# Nanobody mutations against a Corallococcus YwqK family antitoxin

The target is a YwqK family antitoxin from a Corallococcus toxin-antitoxin system.

Target sequence: MQRVQFDDLMVGDDQLMFWGDRPFSGVAFELFPNGRLAIETGYAEGLMEGGSRTWSELGVVVEEVQHWGGVRHGPSRSWDEEGRLRVEAVYEYGILVAEQRWSESGEKEGGWRMGPDDKLFRMLELNRARFGGRAPPV

Starting nanobody, numbered sequentially along the chain: QVQLVESGGGLVQAGGSLRLSCVVSGSLFYIATLGWYRQAPGKQRELVAAINKKGSTNYVDSVKGRFTISKDNAKKTVYLQMNSLKPEDTADYFCNLYRKGNPDYNVWGQGTQVTVSS

A model of the two together, with the target as the first chain:
Amino acid sequence: MQRVQFDDLMVGDDQLMFWGDRPFSGVAFELFPNGRLAIETGYAEGLMEGGSRTWSELGVVVEEVQHWGGVRHGPSRSWDEEGRLRVEAVYEYGILVAEQRWSESGEKEGGWRMGPDDKLFRMLELNRARFGGRAPPV
Amino acid sequence: QVQLVESGGGLVQAGGSLRLSCVVSGSLFYIATLGWYRQAPGKQRELVAAINKKGSTNYVDSVKGRFTISKDNAKKTVYLQMNSLKPEDTADYFCNLYRKGNPDYNVWGQGTQVTVSS
């Protein structure tokens, strides 16, 4: 699996990421100035695909995201720097479809789920129909 | 969960000065491009100044020589020093954190109003 520094990638047309003259497949990473790992992101053929992970400067994982086709697709989670879960969400085709938040004390703060009356519901249905045979199951 | 909180806006007479501050939560501060944008009523939001992770700066022509962007890494704060203010600088000013090639990291503050009276 190819592992490259993000700064060595070039943004091409249509927002594809290139390594040299080829669309990038592999893992791109970036370091904080202190040398610790800041971000790792998976790519397939120039588009974000698979897992992405973000750390604090102290080395604590603060975000995990799944991508397909360059957009969020699948579960995502974020934590504060003390390791407390703060947000758990599900995306499909870049569209938020469910979200749960927690307070610093661990109490649930208003969950939400996509429904038929939400603005993006029709777009979600169109994307499911268009990409459902190719995208990873959520 | 990166948050950007602006402060320092207000009412000032033409020729005056203001300093805007934007406190950034989280460690993406160190590796992102930070910027100030502004939006006047009825106009599109425009870049005013940006500073990248290496400290290189960029300014729109209309503010060169009058505005200075800077940052304080210890406080995770980016500043916009605005001197020789003109009525046409009146706008909402927004702090932005951006990482090229990754739409997941394009975060905006709520803005702070600057009004320059003649």
């Amino acid at each position: 699996m190819q592992r490259v520094q993000f700064d060595d990638l070039m943004v091409g047309d249509d927002q594809l990421m290139f390594w040299g003259d080829r669309p990038f497949s592999g893992v791109a990473f970036e370091l904080f100035p202190n040398g610790r790992l800041a971000i790792e992101t998976g790519y397939a053929e120039g588009l974000m695909e698979g897992g992405s992970r973000t750390w604090s400067e102290l080395g604590v994982v603060v975000e995990e995201v799944q991508h397909w086709g360059g957009v969020r697709h699948g579960p995502s989670r974020s934590w504060d720097e003390e390791g407390r879960l703060r947000v758990e969400a599900v995306y499909e085709y870049g569209i938020l479809v469910a979200e749960q938040r927690w307070s610093e004390s661990g109490e649930k703060e208003g969950g939400w789920r996509m429904g038929p009356d939400d603005k993006l519901f029709r777009m979600l249905e169109l994307n499911r129909a268009r990409f459902g045979g190719r995208a990873p199951p959520v | 969960q990166v948050q950007l909180v602006e402060s320092g806006g207000g009412l000032v007479q033409a020729g005056g000065s203001l300093r805007l501050s934007c406190v950034v939560s989280g460690s993406l501060f160190y590796i992102a491009t930070l910027g100030w944008y502004r939006q006047a009523p009825g106009k599109q939001r425009e870049l005013v100044a940006a500073i990248n992770k290496k400290g290189s700066t960029n300014y729109v022509d209309s503010v060169k020589g009058r505005f200075t962007i800077s940052k304080d890494n210890a406080k995770k704060t980016v500043y916009l020093q605005m001197n020789s203010l003109k009525p046409e600088d009146t706008a909402d000013y927004f702090c932005n954190l951006y990482r090229k090639g990754n739409p997941d990291y394009n975060v905006w503050g709520q803005g702070t109003q600057v009004t320059v009276s003649s």

All structures and binding effects described here are computational predictions, not measurements.

## I31F/D104N

Swapped into the starting design, the first incumbent, I31F/D104N impairs predicted binding. In CDR1, F31 keeps isoleucine's contacts with target E30, F32 and I39 and adds L31 and A38. In CDR3, however, neutral N104 loses the salt bridge to target R72 and the hydrogen bond to H67, and the pose shifts. These losses may outweigh the extra packing.

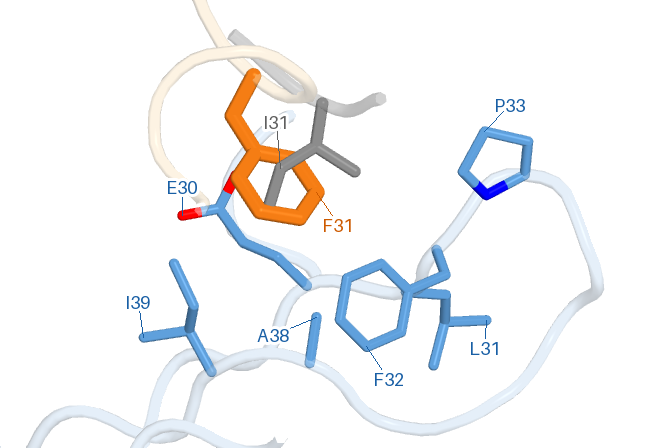
I31F near target E30, F32 and I39, with the old side chain gray, the new one orange and target residues blue. Only one of the repeated predictions is pictured each time, with dashes for its possible hydrogen bonds; the text follows the consensus of the predictions, so the two can differ.

## N102F/Y105S

N102F/Y105S is likely a setback. In CDR3, position 102 leaves target M48 for the hydrophobic F6, V11 and M17, while serine loses tyrosine's faint contact with target T54 and E63. The pose shifts and binder D104 loses its bonds to target H67 and R72, a possible cost of accommodating the new ring.

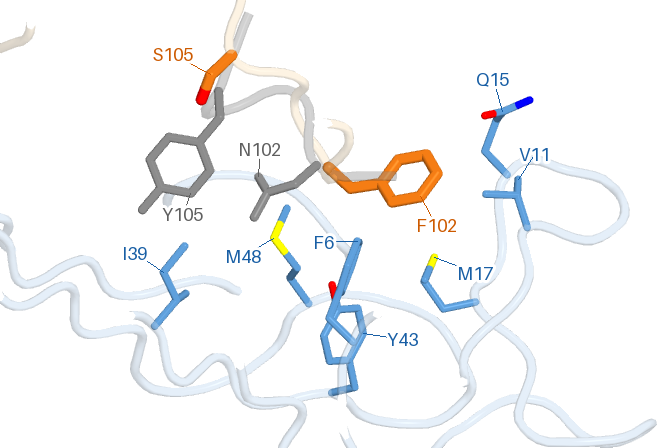
N102F/Y105S with target F6, V11, M17 and M48.

## I31Q/G101Y

The predicted effect of I31Q/G101Y on binding, judged against the incumbent, is a reduction. Polar Q31 gives up the packing against target E30, F32 and I39. In CDR3, where glycine only grazes the target, Y101 meets target F6 and I39 and hydrogen-bonds to E30. The nanobody docks differently, and the new contacts apparently do not compensate.

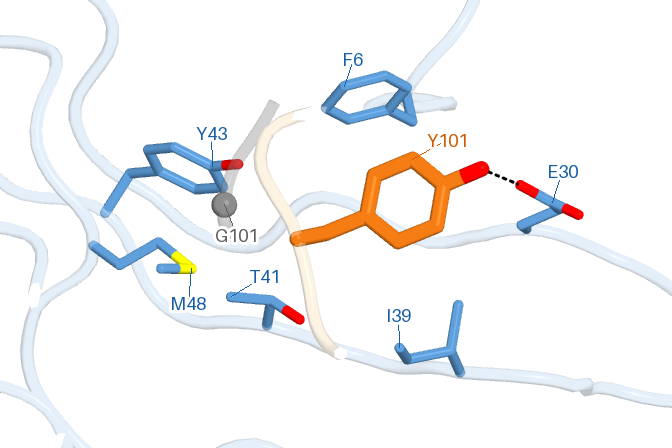
G101Y near target F6, E30 and I39, with the old binder laid onto the new pose.

## G101L/Y105A

It seems that G101L/Y105A, when placed in the incumbent, is highly unfavorable to predicted binding. L101 reaches target F6, while A105 makes no lasting contact. Binder R99 loses target F6 and I39, and binder D104 loses its hydrogen bond to target H67. Leucine may simply displace existing packing.

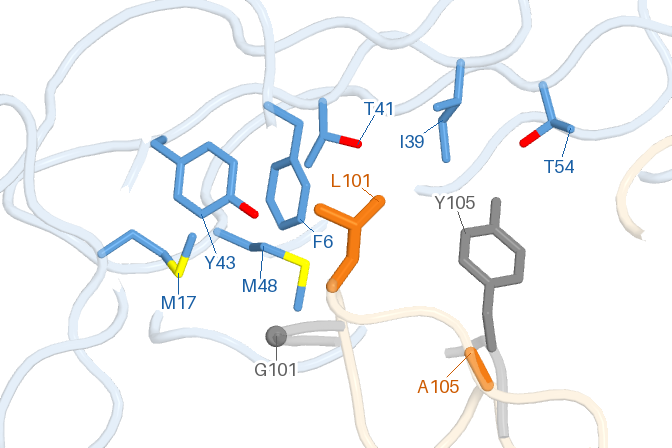
G101L/Y105A with target F6, I39 and T54.

## S27M/P103I/Y105T

With S27M/P103I/Y105T, the binder's predicted affinity falls sharply. The mutations replace a CDR1 serine that hydrogen-bonds to the backbone of target E57, a CDR3 proline resting on target M48, and the tyrosine at 105. The mutant cannot be placed reliably, so contacts cannot say which change matters.

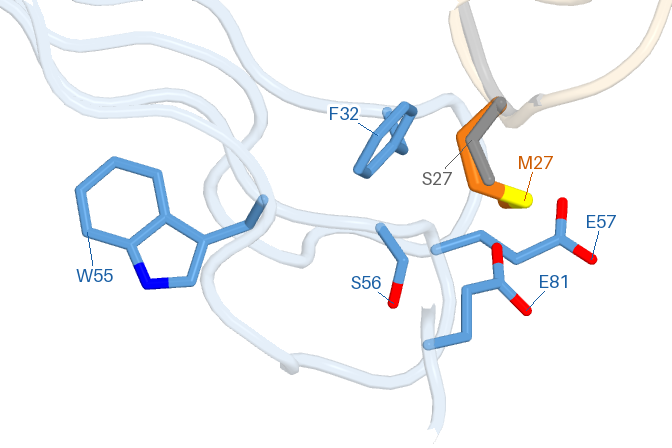
S27M laid onto the earlier pose, near target F32, S56 and E57.

## L28E/Y105N

The L28E/Y105N mutant's affinity is estimated to be far lower than the incumbent's. In CDR1, L28 lies against target I39, a hydrophobic neighbor that probably suits a carboxylate poorly. The ring at binder 105 also disappears, and without a dependable pose the cause stays uncertain.

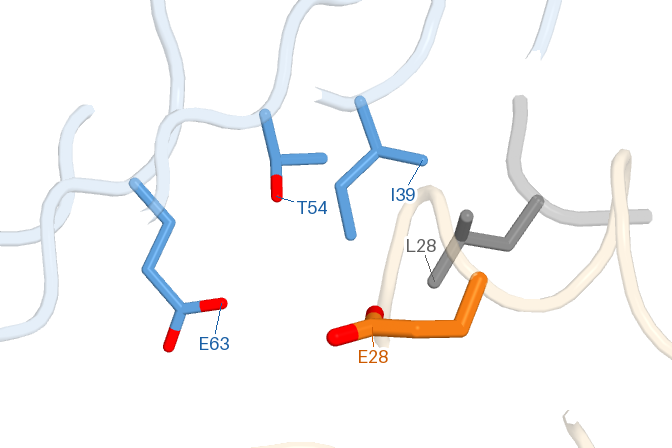
L28E near target I39, T54 and E63.

## R99L/K100R

Swapped into the incumbent, R99L/K100R boosts predicted binding. In CDR3, L99 retains target I39 but gives up F6 and the salt bridge to E30. Where lysine rests against target V11, R100 hydrogen-bonds to the backbone of target F6 and L9, a role suited to arginine's several donors. Binder G101 and N102 gain hydrogen bonds to target Y43 and T41, respectively, suggesting a better-seated loop. This mutant becomes the incumbent.

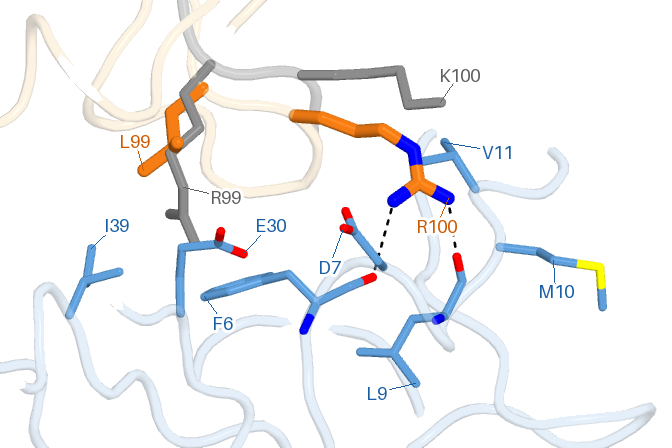
R99L/K100R with target F6, L9, E30 and I39.

## R100P/G101A

R100P/G101A is likely a step backward. Proline touches target F6 but has no donor to replace arginine's bonds to the target backbone. A101 packs against target F6, E30 and I39, and its backbone hydrogen bond moves from target Y43 to T41, which binder N102 releases. Added packing seems a poor exchange for these polar bonds.

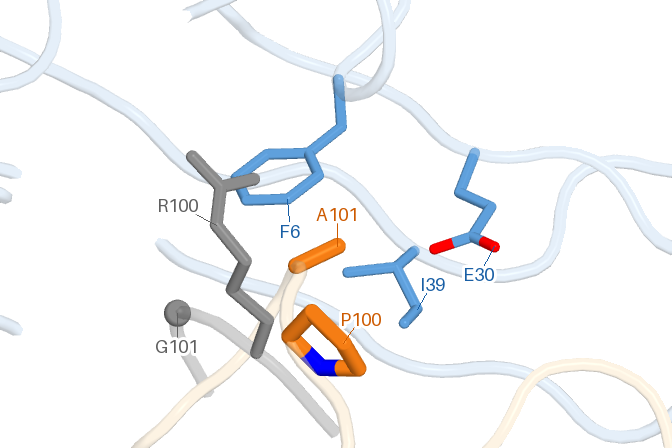
R100P/G101A near target F6, E30 and I39, with the old binder laid onto the new pose.

## L28A/N102G

Judged against the incumbent, the computed effect of L28A/N102G is a reduction in binding. Alanine loses leucine's contact with target T54, and glycine forfeits the hydrogen bond to target T41, only brushing M48 and G70. The nanobody adopts another pose, perhaps because both loops lose a foothold.

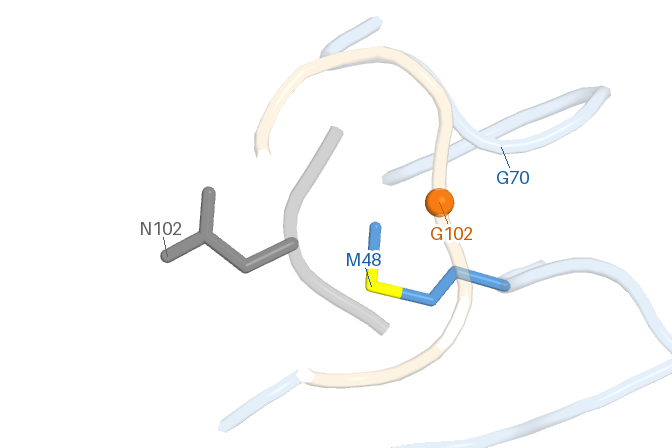
N102G near target M48 and G70, with the old binder laid onto the new pose.

## R100N/Y105F

Placed in the incumbent, R100N/Y105F appears very unfavorable to modelled binding. The incumbent's Y105 now packs against target I39 and hydrogen-bonds to T54 and E63. Phenylalanine lacks the hydroxyl for such bonds, and N100 is probably too short to bridge target F6 and L9. No reliable pose emerges to confirm either explanation.

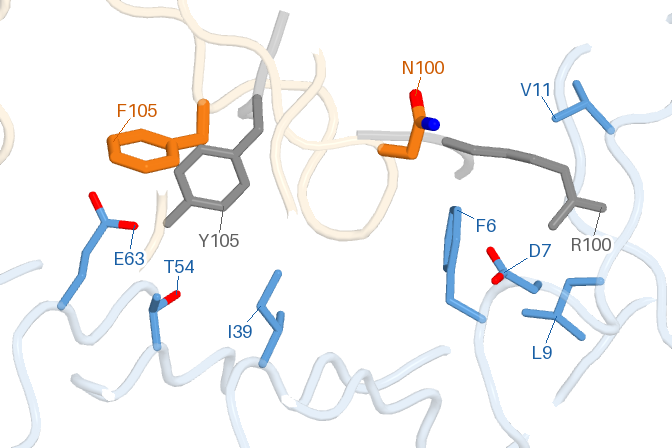
R100N/Y105F with target F6, L9, T54 and E63.

## Y30F/N102Q

When the binder is modified by Y30F/N102Q, its predicted affinity rises. In CDR1, F30 loses a hydrogen bond to target E57 but still packs against F32 and E57, and adds P33. Q102 keeps the hydrogen bond to target T41 and also reaches F6, plausibly thanks to its extra methylene. Both mutations enter the incumbent.

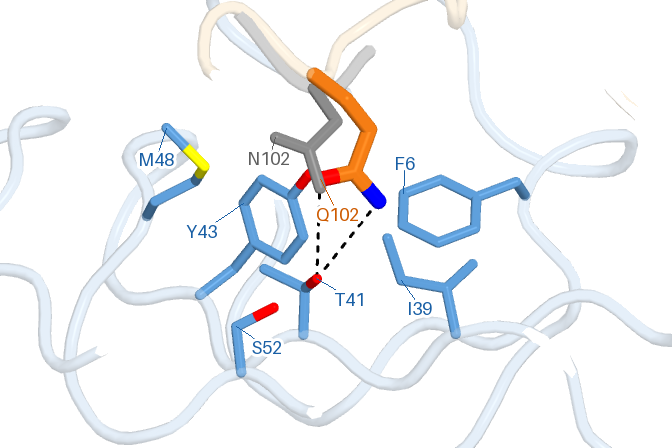
N102Q near target F6, T41 and S52.

## G101L/P103K

The affinity of G101L/P103K is estimated to be far below the incumbent's. L101 packs broadly against target F6, A28, F29, I39 and T41, while K103 leaves target M48 to bond with the backbone of Q15. Binder R100 loses its hydrogen bonds to target F6 and L9, suggesting that the loop rearranges at the expense of an anchor.

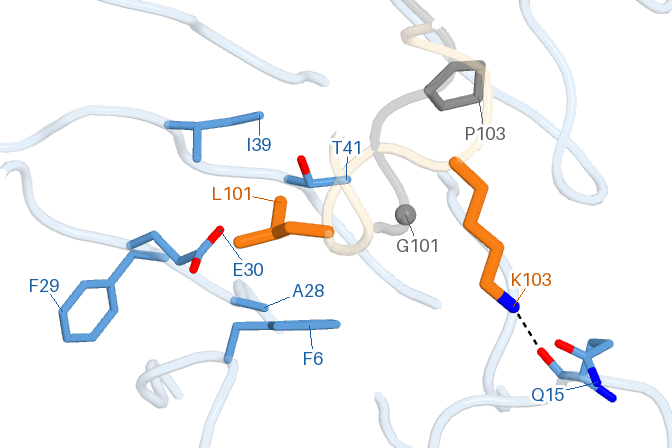
G101L/P103K near target F6, Q15 and I39, with the old binder laid onto the new pose.

## G26K/R100W/G101S

Introduced into the incumbent, G26K/R100W/G101S severely impairs predicted binding. In CDR1, K26 turns a glancing contact with target E81 into packing and bonds to the W79 backbone. S101 trades target Y43 for hydrogen bonds to E30 and T41. W100 lies against target F6 without arginine's backbone bonds, and binder Q102 loses target F6 and T41. The CDR3 losses probably dominate.

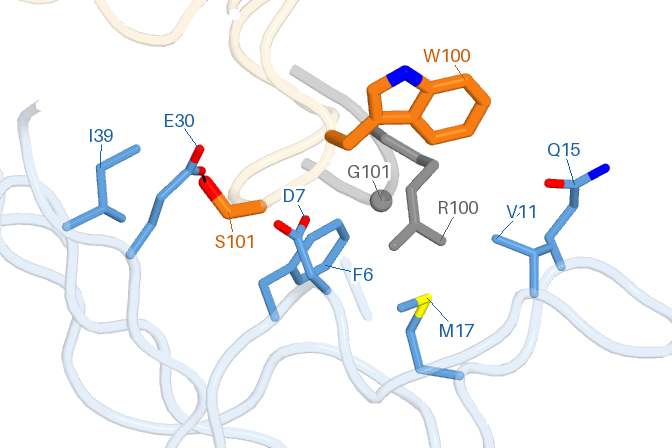
R100W/G101S with target F6, V11 and E30.

## A32L/S56T

A32L/S56T is likely a wash. Neither binder position, 32 in CDR1 or 56 in CDR2, holds a steady target contact before or after. Elsewhere, gains and losses appear to cancel: binder L99 picks up target F6 and I39, for example, while binder R100 loses its bond to the F6 backbone. The incumbent stays.

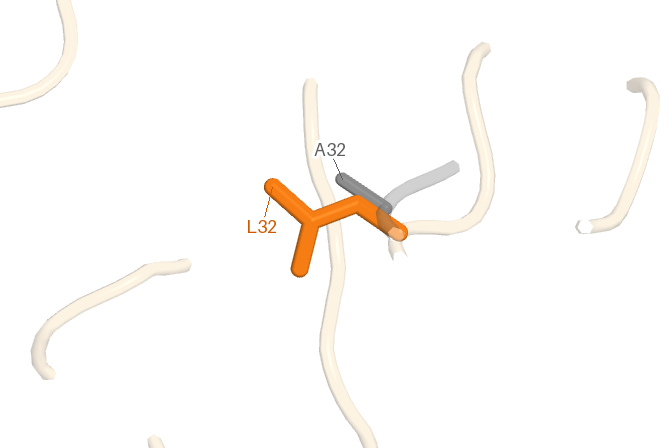
A32L, with no target residue close enough to draw.

## A32S/Q102N

Relative to the incumbent, the predicted effect of A32S/Q102N is weaker binding. S32 remains out of contact, while N102 keeps the hydrogen bond to target T41 but loses F6. This supports the value of glutamine's reach, although an indirect effect of S32 cannot be excluded.

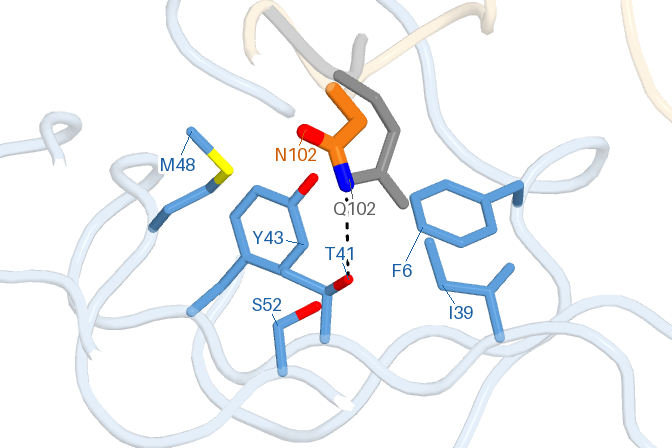
Q102N near target F6 and T41.

## P103T/D104G

In the incumbent, P103T/D104G seems strongly unfavorable to computed binding. Threonine only skims target M48, where proline packs, and glycine removes the hydrogen bond to target H67 and the salt bridge to R72. Losing a proline and gaining a glycine may also loosen CDR3.

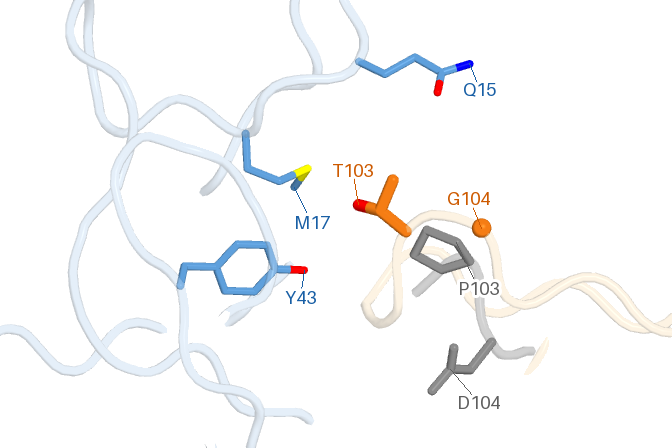
P103T/D104G near target Q15, M17 and Y43, with the old binder laid onto the new pose.

## F30R/A32L/S56T

With F30R/A32L/S56T, the binder's predicted affinity rises. R30 gives up target F32, keeps P33 and forms a salt bridge with E57, while binder L32 and T56 make no steady contact. Nearby, binder L28 gains target F32 and A38, and binder S27 moves its hydrogen bond from the backbone of target E57 to that of W55. Since A32L/S56T alone is about neutral, F30R is the likely cause, perhaps through charge pairing. All three mutations are kept.

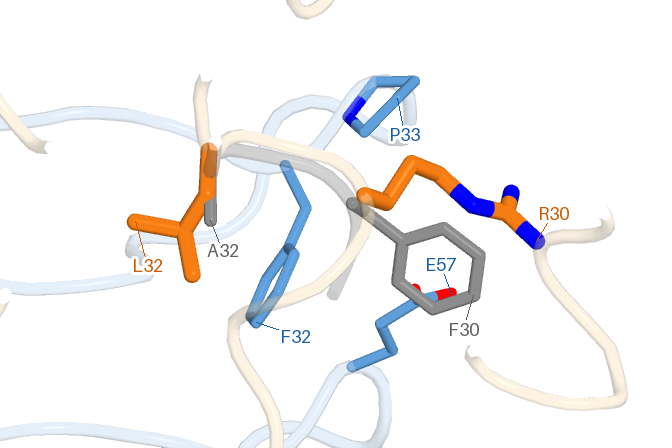
F30R/A32L with target F32, P33 and E57.

## The resulting design and what the target favors

The best design carries Y30R/A32L/S56T/R99L/K100R/N102Q. Its interface is confidently modelled, and it is predicted to bind far better than the starting nanobody.

Final sequence: QVQLVESGGGLVQAGGSLRLSCVVSGSLFRILTLGWYRQAPGKQRELVAAINKKGTTNYVDSVKGRFTISKDNAKKTVYLQMNSLKPEDTADYFCNLYLRGQPDYNVWGQGTQVTVSS

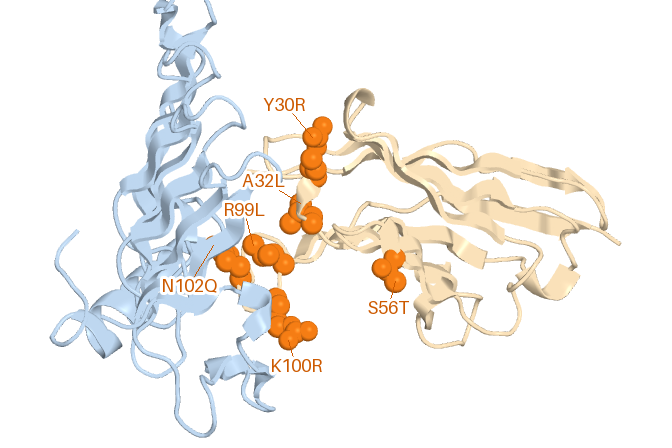
The final complex, with the target pale blue, the binder pale orange and side chains that differ from the start as orange spheres.

The predictions favor a CDR3 that combines packing with well-placed polar bonds. Leucine at binder 99 covers target F6 and I39, arginine at 100 bonds to the backbone of target D7 and L9, and glycine at 101 offers its backbone to target Y43. Glutamine at 102 spans target F6, T41 and S52, and proline at 103 rests on target M48. Aspartate at 104 pairs with target H67 and R72, while tyrosine at 105 bonds to target T54 and E63.

In CDR1, they favor a small polar residue at 27, aliphatic side chains at 28 and 31 around target F32, and arginine at 30 facing target E57. In CDR2, binder K53 forms salt bridges with target D7 and E30, though no mutant tests it.

The predictions argue against enlarging binder G101, shrinking or charging L28, and replacing R100, P103, D104 or Y105, although each of these is tested only alongside other mutations. Above all, they disfavor added bulk that costs CDR3 its hydrogen bonds or its salt bridge.